Single and paired residue changes in a minibinder against a Bet v I/Major latex protein domain

The target is a Bet v I/Major latex protein domain-containing protein from asterids, and the binder is a minibinder of 93 residues.

Target sequence: MDLSGKMVREVEIKSDGDVFHEIFRYKPHHISTMSPGKIQSVDLHEGDWGTVGSVIFWNYTHDGKEKTAKDIIEAIDEEKKLVRFKIVEGDLMQLYKTFTITVHVDTKLGGNNLVTWTFEYEKLSGDVEDPNSLMDFCIVLTKDIEAHHLK

Starting binder sequence: SASSLSAAELEEAMERVLRLIERIREHPPDDDEEAYRLIDEAQALARGFSPDTRRFAMRVVAAAARGASSSSYEEEYRELQRLQRRLREERRR

Structure prediction before any mutation:
């Protein structure tokens, strides 16, 4: 029984890719102003904003339910505009033994940026569904952030 | 030992968070940059709270900073006020 999974989704944005990366790396606690229906608050539990090893707590609403996640920034790559979050506590850990979210941004020739979301996970049991709804959540969150910065 | 807050420091930090929330309710931010500064201020004030208390406080501050109706966070705000009263009582003891 293979409980491990990987999911990758891309979305184009017209807003600045460096700004998008800065938000997830340094200023995730500002996302509640950009997409309040999805992210209600984000707070720093340990470490410093924008550093590997920092511990961040998220209050979010997904599938009409209020949820929480605590994560650790596992990796940052400045050249790829990449941040990797390892989920360590919260609603996701009731379904998954491990869950890692990577977001990165590539500049495309012609001016648009490409945001890539990657989920890597191990399910607690074979009954657990792949996290398609959470990926859709991340895609719509990306468009909310884009729309906020295009105004 | 180093960075844990005393009961007096926790009570003072909670009082400052509640005053910040009242300032925001009376004078909601005019633009996103002001909202960001208010959220940053709250984050700094709440750093020493327990995880649950910090999460609760930040949820109220974020709602107030975006100009949400006070009814949408009123119960959470009252809970913060109750916690402040308990911290004052524990401090006097």
């Amino acid at each position: 029984m293979d409980l491990s999974g990987k999911m990758v989704r891309e979305v184009e944005i017209k807003s600045d890719g460096d700004v998008f990366h800065e938000i997830f790396r340094y200023k995730p606690h500002h996302i509640s102003t950009m997409s309040p229906g999805k992210i209600q608050s984000v707070d720093l539990h340990e470490g410093d904003w924008g550093t590997v090893g920092s511990v961040i707590f998220w209050n979010y609403t997904h599938d009409g339910k209020e949820k929480t996640a605590k994560d650790i920034i596992e990796a940052i790559d400045e050249e790829k505009k990449l941040v990797r979050f390892k989920i360590v506590e919260g609603d996701l850990m009731q379904l998954y033994k491990t869950f890692t979210i990577t977001v990165h941004v590539d500049t495309k020739l012609g001016g648009n940026n490409l945001v890539t979301w990657t989920f890597e996970y191990e399910k607690l049991s074979g009954d657990v569904e792949d996290p398609n709804s959470l990926m859709d959540f991340c895609i719509v969150l990306t468009k909310d952030i884009e729309a906020h910065h295009l105004k | 030992s180093a960075s844990s807050l005393s009961a007096a420091e926790l009570e003072e930090a909670m009082e400052r968070v509640l005053r910040l929330i009242e300032r925001i309710r009376e004078h909601p931010p005019d633009d996103d940059e002001e909202a960001y500064r208010l959220i940053d201020e709250a984050q700094a004030l709440a750093r020493g709270f327990s995880p649950d208390t910090r999460r609760f406080a930040m949820r109220v501050v974020a709602a107030a900073a975006r100009g949400a109706s006070s009814s949408s966070y009123e119960e959470e705000y009252r809970e913060l006020q109750r916690l402040q009263r308990r911290l004052r009582e524990e401090r006097r003891r």

Every statement about binding below rests on a computed judgement of a predicted interface, and the structures are models too; nothing has been measured.

The first step makes one change to the starting design, arginine 54 to phenylalanine, on the binder's helix 3. It is predicted to hurt binding to the target by a plain margin, so the starting design stays the parent sequence. There, the binder's Arg54 lies against Asp43 and His45 on a strand of the target, with a salt bridge to Asp43 and a hydrogen bond to His45. The model does not place Phe54 reliably, so no replacement contacts can be read. A likely reason for the loss is that phenylalanine carries no charge and cannot pair with the acidic Asp43.

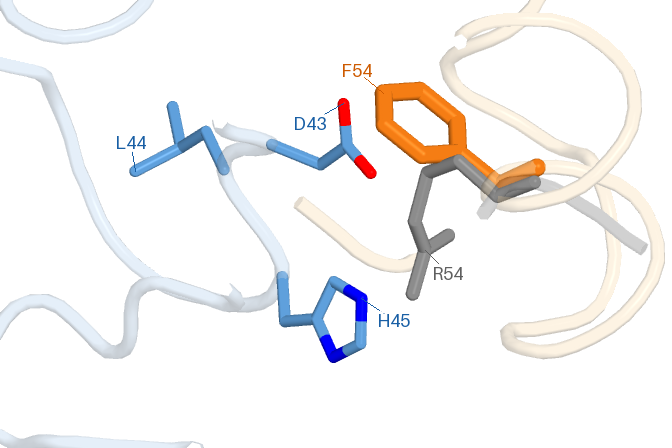
Close-up of arginine 54 to phenylalanine, with the old side chain in gray, the new one in orange and the target's Asp43, Leu44 and His45 in blue. Dashes in these pictures mark polar contacts in a single prediction; a bond that most other predictions lack is treated as absent in the text.

The next step tests arginine 54 to histidine at the same helix 3 position. Binding to the target is what is assessed, and the variant is predicted to bind plainly less strongly than the parent sequence, which is kept. The contacts at stake are again the salt bridge to the target's Asp43 and the packing and hydrogen bond at its His45. His54 has no dependable position in the model, so whether it recovers any of them is unknown. Histidine is polar, but it is shorter than arginine and usually mostly uncharged near neutral pH, which probably makes it a weak stand-in for the salt bridge.

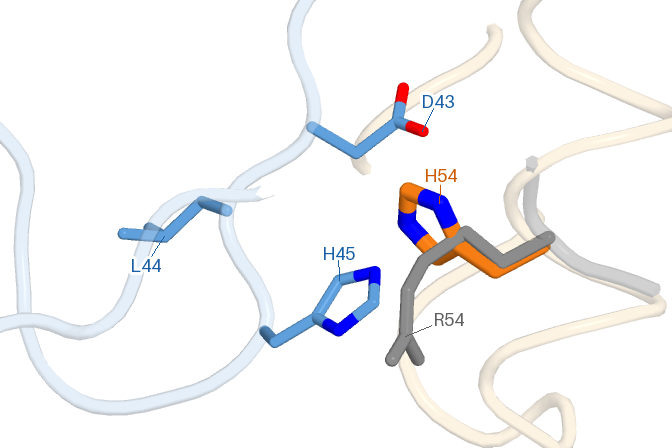
Close-up of arginine 54 to histidine, with the target's Asp43, Leu44 and His45.

Attention moves to helix 2 of the binder with tyrosine 36 to isoleucine. Bearing this change, the binder is predicted to bind the target less strongly, again by a plain margin, and the parent sequence is unchanged. Tyr36 rests on the target's His30, Thr33 and Met34, all in a helix, and hydrogen-bonds to His148 in another helical stretch. The new side chain is not modelled with confidence. Isoleucine can still offer nonpolar surface, but it has neither an aromatic ring nor a hydroxyl group, so the hydrogen bond to His148 cannot be remade by its side chain. That may account for the weaker prediction.

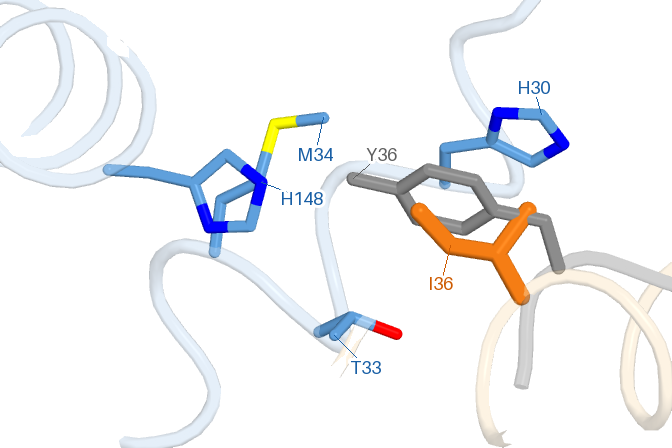
Close-up of tyrosine 36 to isoleucine, with the target's His30, Thr33, Met34 and His148.

Proline 51 to alanine comes next, on helix 3. The modelled complex suggests that this change leaves binding to the target about the same, and the parent sequence is retained. Pro51 packs against the target's His45, whereas the smaller Ala51 makes only marginal contact with it. Since the predicted binding hardly moves while most of this contact goes, the proline side chain seems to contribute little here.

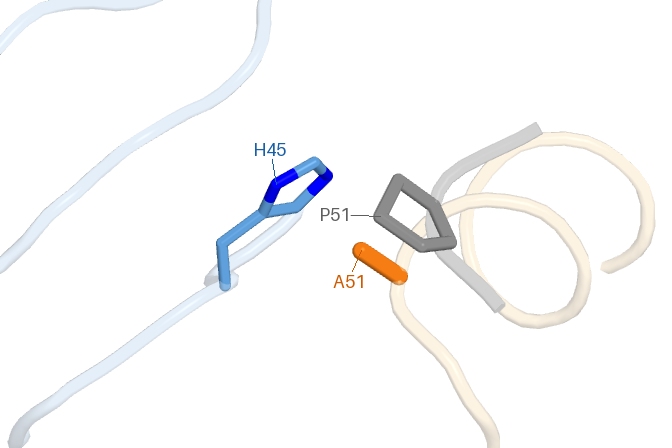
Close-up of proline 51 to alanine, with the target's His45.

Another step on helix 2 is glutamine 43 to lysine. The predicted affinity of this variant for the target falls by a large margin, and the change is not carried forward. In the parent sequence, the binder's Gln43 packs on the target's Asp43 and Trp49, and its side chain hydrogen-bonds to the backbone of the target's Leu44. Lys43 has no trustworthy placement. A positive charge near Asp43 could look attractive on paper, yet the prediction goes the other way. One inference is that the neutral amide of glutamine suits this mixed setting, with its backbone and aromatic partners, better than a charged amine.

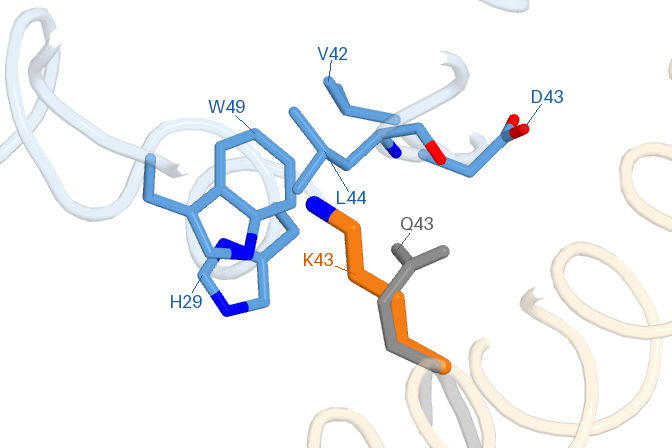
Glutamine 43 to lysine, with the variant laid onto the earlier design's pose and the target's His29, Val42, Asp43, Leu44 and Trp49 drawn.

The following step returns to helix 3 with arginine 54 to tyrosine. One would expect this variant, compared with the parent sequence, to bind the target much more weakly, so Arg54 remains. The model again gives no clear position for the new side chain. Tyrosine adds a hydroxyl to the aromatic ring but still lacks the positive charge that Arg54 directs at the target's Asp43. Loss of that charge pairing is a plausible shared reason for the three weaker variants at this position, though it does not explain why tyrosine is predicted to fare worse than phenylalanine or histidine.

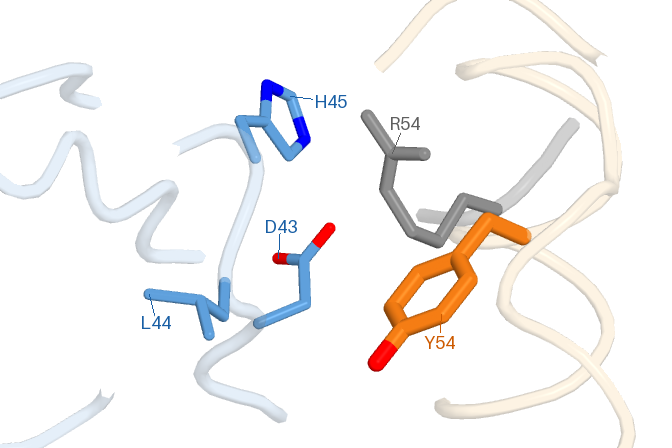
Close-up of arginine 54 to tyrosine, with the target's Asp43, Leu44 and His45.

Now two changes are made together: arginine 59 to phenylalanine on helix 3 and glutamate 76 to arginine on helix 4. The pair is predicted to help binding to the target, plainly though not dramatically, and the double variant becomes the parent sequence. Arg59 had packed on the target's Gln40 and formed a salt bridge with its Glu66. Phe59 gives up that salt bridge and instead packs on Gln40, Ser41 and Asn59 of the target's strands. Glu76 had no steady contact, while Arg76 comes marginally close to the target's Asn59 and Glu66. Elsewhere, the binder's Asp32 gains packing on the target's His148, Gln43 loses its hydrogen bond to the backbone of Leu44, and Arg55 no longer packs on Asn59. The wider nonpolar contact of Phe59 may contribute, but the two changes were not separated, so neither can be credited alone.

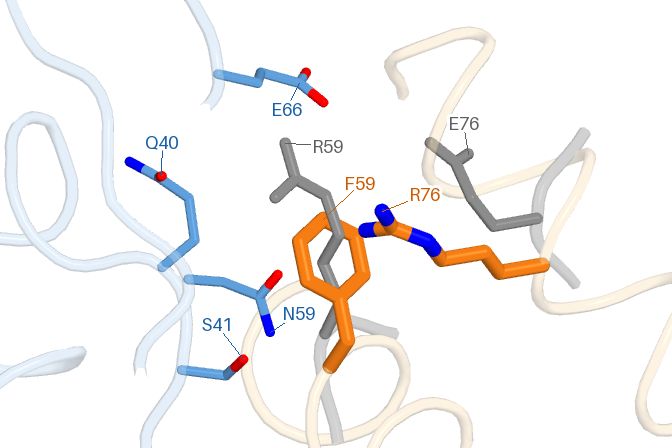
Close-up of arginine 59 to phenylalanine and glutamate 76 to arginine, with the target's Gln40, Ser41, Asn59 and Glu66.

On this new background, arginine 55 is changed to serine, on helix 3. Binding to the target is again the question, and the variant is predicted to bind far more strongly than the parent sequence, which it replaces. Arg55 had packed on the target's Asp43 and Phe57. Ser55 keeps the contact with Phe57 and forms hydrogen bonds to Asp43 and His45. Around it, the backbone of the binder's Pro51 gains a hydrogen bond to His45, and Arg76 gains one to the target's Asn59. The binder's Arg54 meanwhile loses its packing and salt bridge with Asp43. A small polar side chain that can hydrogen-bond to both Asp43 and His45 probably suits this spot better than a long charged one.

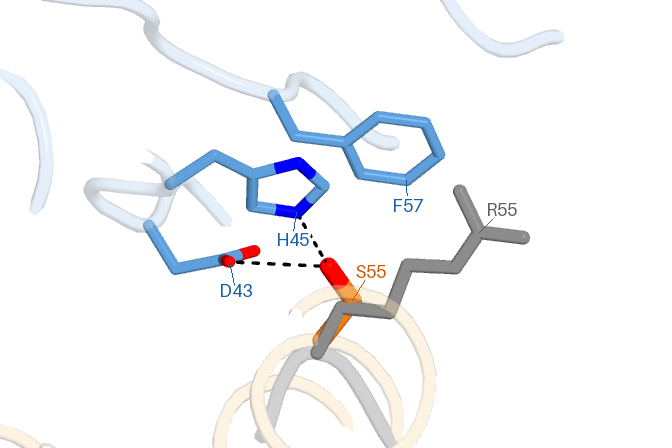
Close-up of arginine 55 to serine, with the target's Asp43, His45 and Phe57.

Further along helix 3, the next change is alanine 62 to tyrosine. Bearing it, the binder is predicted to bind the target far less strongly, and Ala62 stays in the parent sequence. The alanine is only in marginal contact with the target's Ser32, Gln40 and Ser41. No firm position emerges for Tyr62, so a clash cannot be shown directly. The simplest inference is one of size: tyrosine is much bulkier than alanine, and the interface may not have room for it.

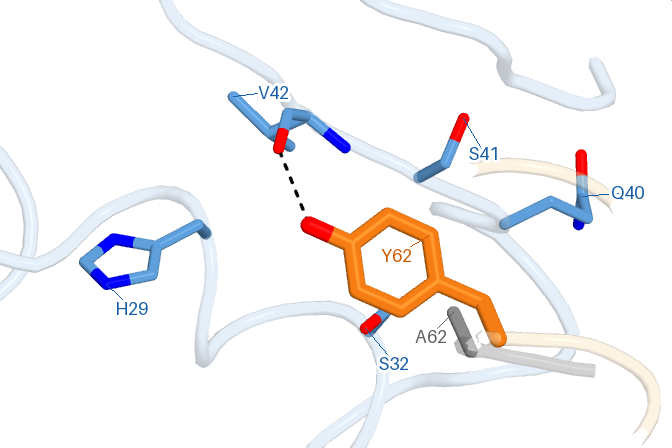
Close-up of alanine 62 to tyrosine, with the target's His29, Ser32, Gln40, Ser41 and Val42.

Position 54 is revisited with arginine 54 to isoleucine. The modelled complex suggests that this change, versus the parent sequence, plainly tightens binding to the target, and it is carried forward. Arg54 here hydrogen-bonds to the backbone of the target's Leu44 and His45, while Ile54 packs on Asp43. The binder's Gln43 regains its hydrogen bond to the backbone of Leu44 and also packs on that residue. Asp32 loses both its packing on the target's His148 and a salt bridge with its Lys151. The salt bridge from Arg54 to Asp43 was already absent from this parent sequence, so there was probably less to lose by removing the charge. The phenylalanine, histidine and tyrosine variants were judged on the starting design, and so are not direct comparisons with isoleucine.

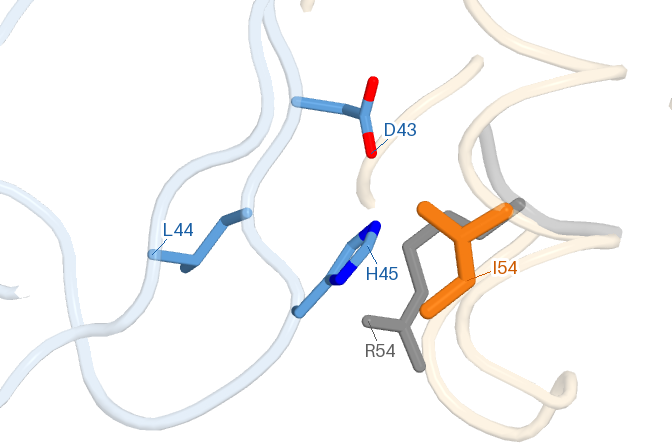
Close-up of arginine 54 to isoleucine, with the target's Asp43, Leu44 and His45.

Aspartate 40 to glutamate, on helix 2, is a small change that keeps the negative charge. The variant's predicted affinity for the target nevertheless decreases sharply, and Asp40 is kept. Both side chains hydrogen-bond to the target's His29 and His30, and Glu40 even adds packing on His29. The differences appear elsewhere: the binder's Tyr36 loses Met34, Gln43 loses Trp49, and Phe59 loses Ser41. Glutamate is longer by one carbon, and that extra length may disturb how the surrounding interface settles, although the local contacts alone would not have foretold so large a drop.

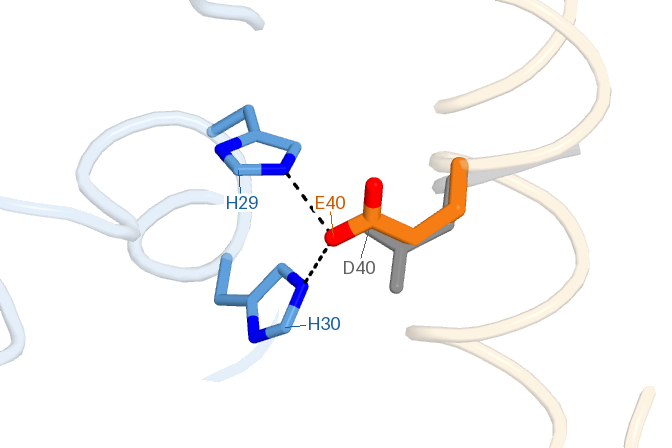
Close-up of aspartate 40 to glutamate, with the target's His29 and His30.

The next step pairs glutamine 43 to tryptophan on helix 2 with alanine 62 to tyrosine on helix 3. One would expect this double variant to bind the target much more weakly than the parent sequence, which stands. The binder's Gln43 hydrogen-bonds to the backbone of the target's Leu44 and packs on Leu44 and Trp49, while Ala62 packs on Ser41. Neither new side chain is positioned with confidence. Tyr62 alone gave a similarly large predicted loss on an earlier parent sequence, so it may be enough to explain this result, and the effect of Trp43 by itself remains unknown.

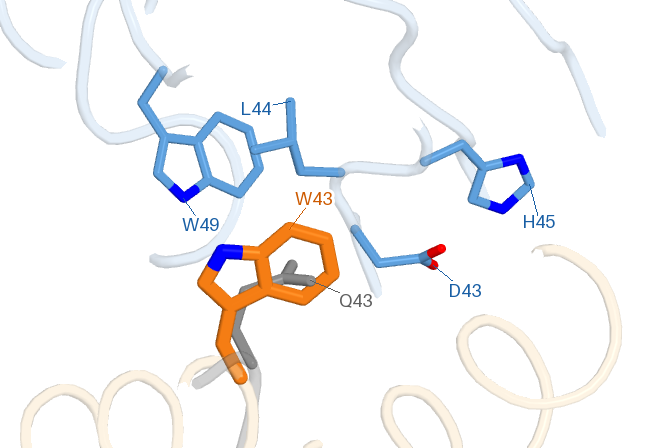
Glutamine 43 to tryptophan, with the variant laid onto the earlier design's pose and the target's Asp43, Leu44, His45 and Trp49 drawn.

Consider next arginine 76 to histidine, on helix 4. It is predicted to leave binding to the target roughly unchanged, and the parent sequence keeps Arg76. The arginine makes only slight contact with the target's Asn59, and His76 has no steady contact at all. With so little interaction present to begin with, a small effect is unsurprising.

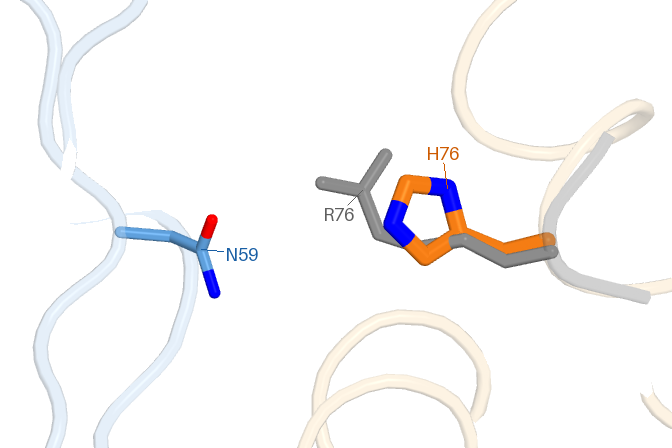
Close-up of arginine 76 to histidine, with the target's Asn59.

Phenylalanine 59 to leucine, on helix 3, exchanges one nonpolar side chain for another. The variant is predicted to bind the target about as strongly as the parent sequence, which is not replaced. Both residues pack on the target's Gln40, Ser41 and Asn59. Among the neighbors, Ile54 gains contact with His45, while Asp32 loses Thr33, Arg66 loses Gln40 and Ser72 loses a hydrogen bond to Glu66. The near-equal outcome suggests that a sizeable nonpolar side chain is sufficient here and that an aromatic ring is not essential.

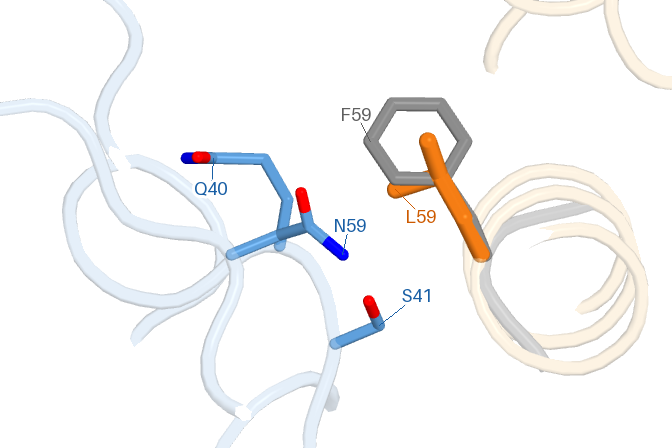
Close-up of phenylalanine 59 to leucine, with the target's Gln40, Ser41 and Asn59.

Alanine 62 to threonine gives a more modest increase in size than tyrosine did. Bearing this change, the binder is predicted to bind the target with essentially unchanged strength, and Ala62 is retained. Both side chains pack on the target's Ser41. Threonine is still fairly small, which may be why this position accepts it.

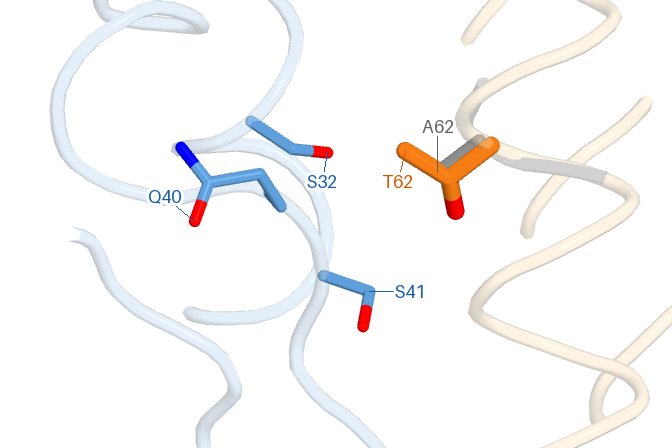
Close-up of alanine 62 to threonine, with the target's Ser32, Gln40 and Ser41.

Serine 55 to arginine restores the residue of the starting design, now beside Ile54 and Phe59. The modelled complex suggests that this change greatly loosens binding to the target, so Ser55 stays. Arg55 still packs on the target's Phe57, but the hydrogen bonds from Ser55 to Asp43 and His45 are gone. The binder's Pro51 also loses its packing and backbone hydrogen bond at His45, and Arg66 no longer packs on Gln40. The loss of the serine's hydrogen bonds is a reasonable explanation, and the result agrees with the gain predicted when serine was introduced.

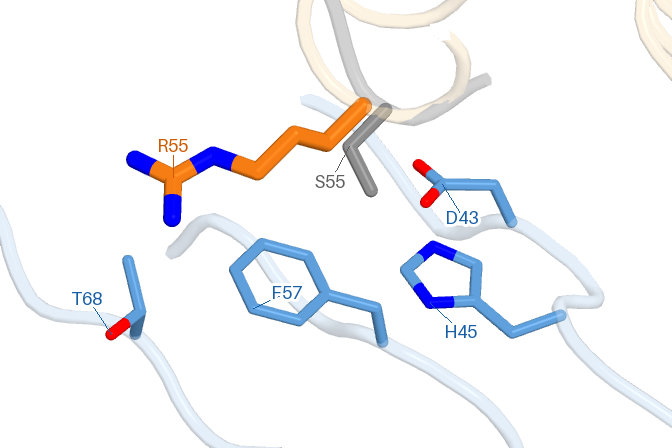
Close-up of serine 55 to arginine, with the target's Asp43, His45, Phe57 and Thr68.

On helix 2, alanine 35 is changed to valine. The variant's predicted affinity for the target drops by a large margin, and the change is set aside. Ala35 only grazes the target's Thr33, and Val35 is not placed reliably. The contacts therefore do little to explain the size of the effect; the added bulk of valine is a possible cause, but no more than that.

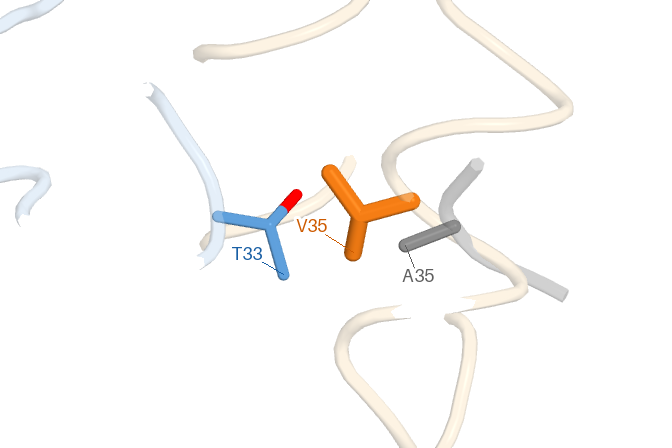
Alanine 35 to valine, with the variant laid onto the earlier design's pose and the target's Thr33 drawn.

Aspartate 40 to asparagine, also on helix 2, keeps nearly the same size but removes the charge. One would expect this variant to bind the target much more weakly than the parent sequence, which again keeps Asp40. The aspartate hydrogen-bonds to the target's His29 and His30, and the model does not settle on a position for Asn40. Since asparagine is also able to hydrogen-bond, the negative charge beside two histidines is probably part of what matters.

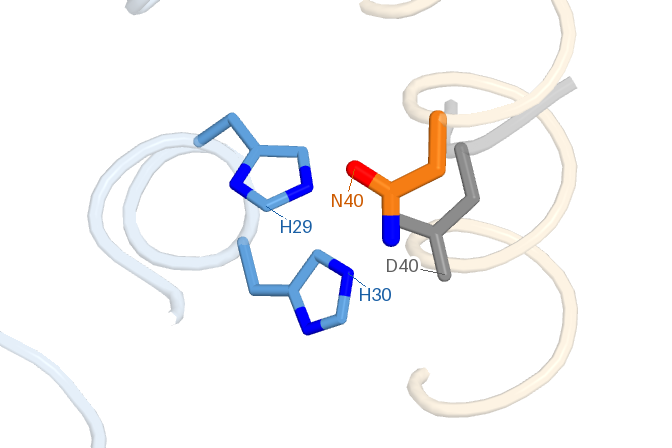
Aspartate 40 to asparagine, with the variant laid onto the earlier design's pose and the target's His29 and His30 drawn.

No later variant displaces the one carrying Ile54, which is therefore the best design overall. It differs from the start by arginine 54 to isoleucine, arginine 55 to serine, arginine 59 to phenylalanine and glutamate 76 to arginine, and is predicted to bind the target far more strongly than the starting design does.

Best binder sequence: SASSLSAAELEEAMERVLRLIERIREHPPDDDEEAYRLIDEAQALARGFSPDTISFAMFVVAAAARGASSSSYEERYRELQRLQRRLREERRR

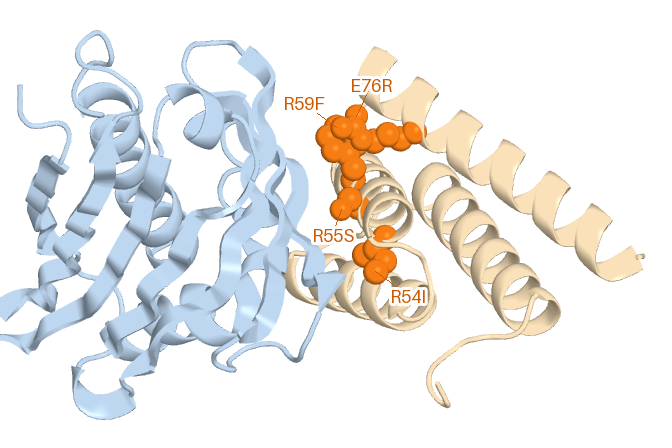
The whole final complex, with the target in pale blue, the binder in pale orange and the side chains that differ from the start as orange spheres.

Taken together, the predictions favor a binder that presents two helices with different chemistry to this target. On helix 2, they favor aspartate at position 40, facing the target's His29 and His30: both the longer glutamate and the uncharged asparagine are predicted to be much worse, so charge and length both appear to count. Tyrosine is favored over isoleucine at position 36, against His30, Thr33 and Met34. Glutamine is favored over lysine at position 43, where it reaches the Leu44 backbone and Trp49; tryptophan there was only tried alongside a second change. Alanine is favored over valine at position 35.

On helix 3, the clearest preference is for a small polar residue at position 55, where serine hydrogen-bonds to the target's Asp43 and His45; arginine is predicted to be much worse in both backgrounds tested. Position 59 suits a nonpolar side chain against Gln40, Ser41 and Asn59, with phenylalanine and leucine about equal, although the benefit over the original arginine was seen only together with the change at position 76. Position 62 should stay small: alanine and threonine are about equal, while tyrosine is predicted to be costly. Position 54 depends on its surroundings. Arginine is favored over phenylalanine, histidine and tyrosine in the starting design, but isoleucine is favored over arginine once Ser55 and Phe59 are in place. Position 51 tolerates alanine in the starting design, and position 76 accepts arginine or histidine.

What the predictions advise against is added bulk at positions 35 and 62, a long charged side chain at position 55, and any alteration of Asp40 like the two tried. They also show that a charge near an oppositely charged target residue is no guarantee of a better design: neither Lys43 nor Arg55, both close to the target's Asp43, is favored over the smaller or neutral side chain at its position.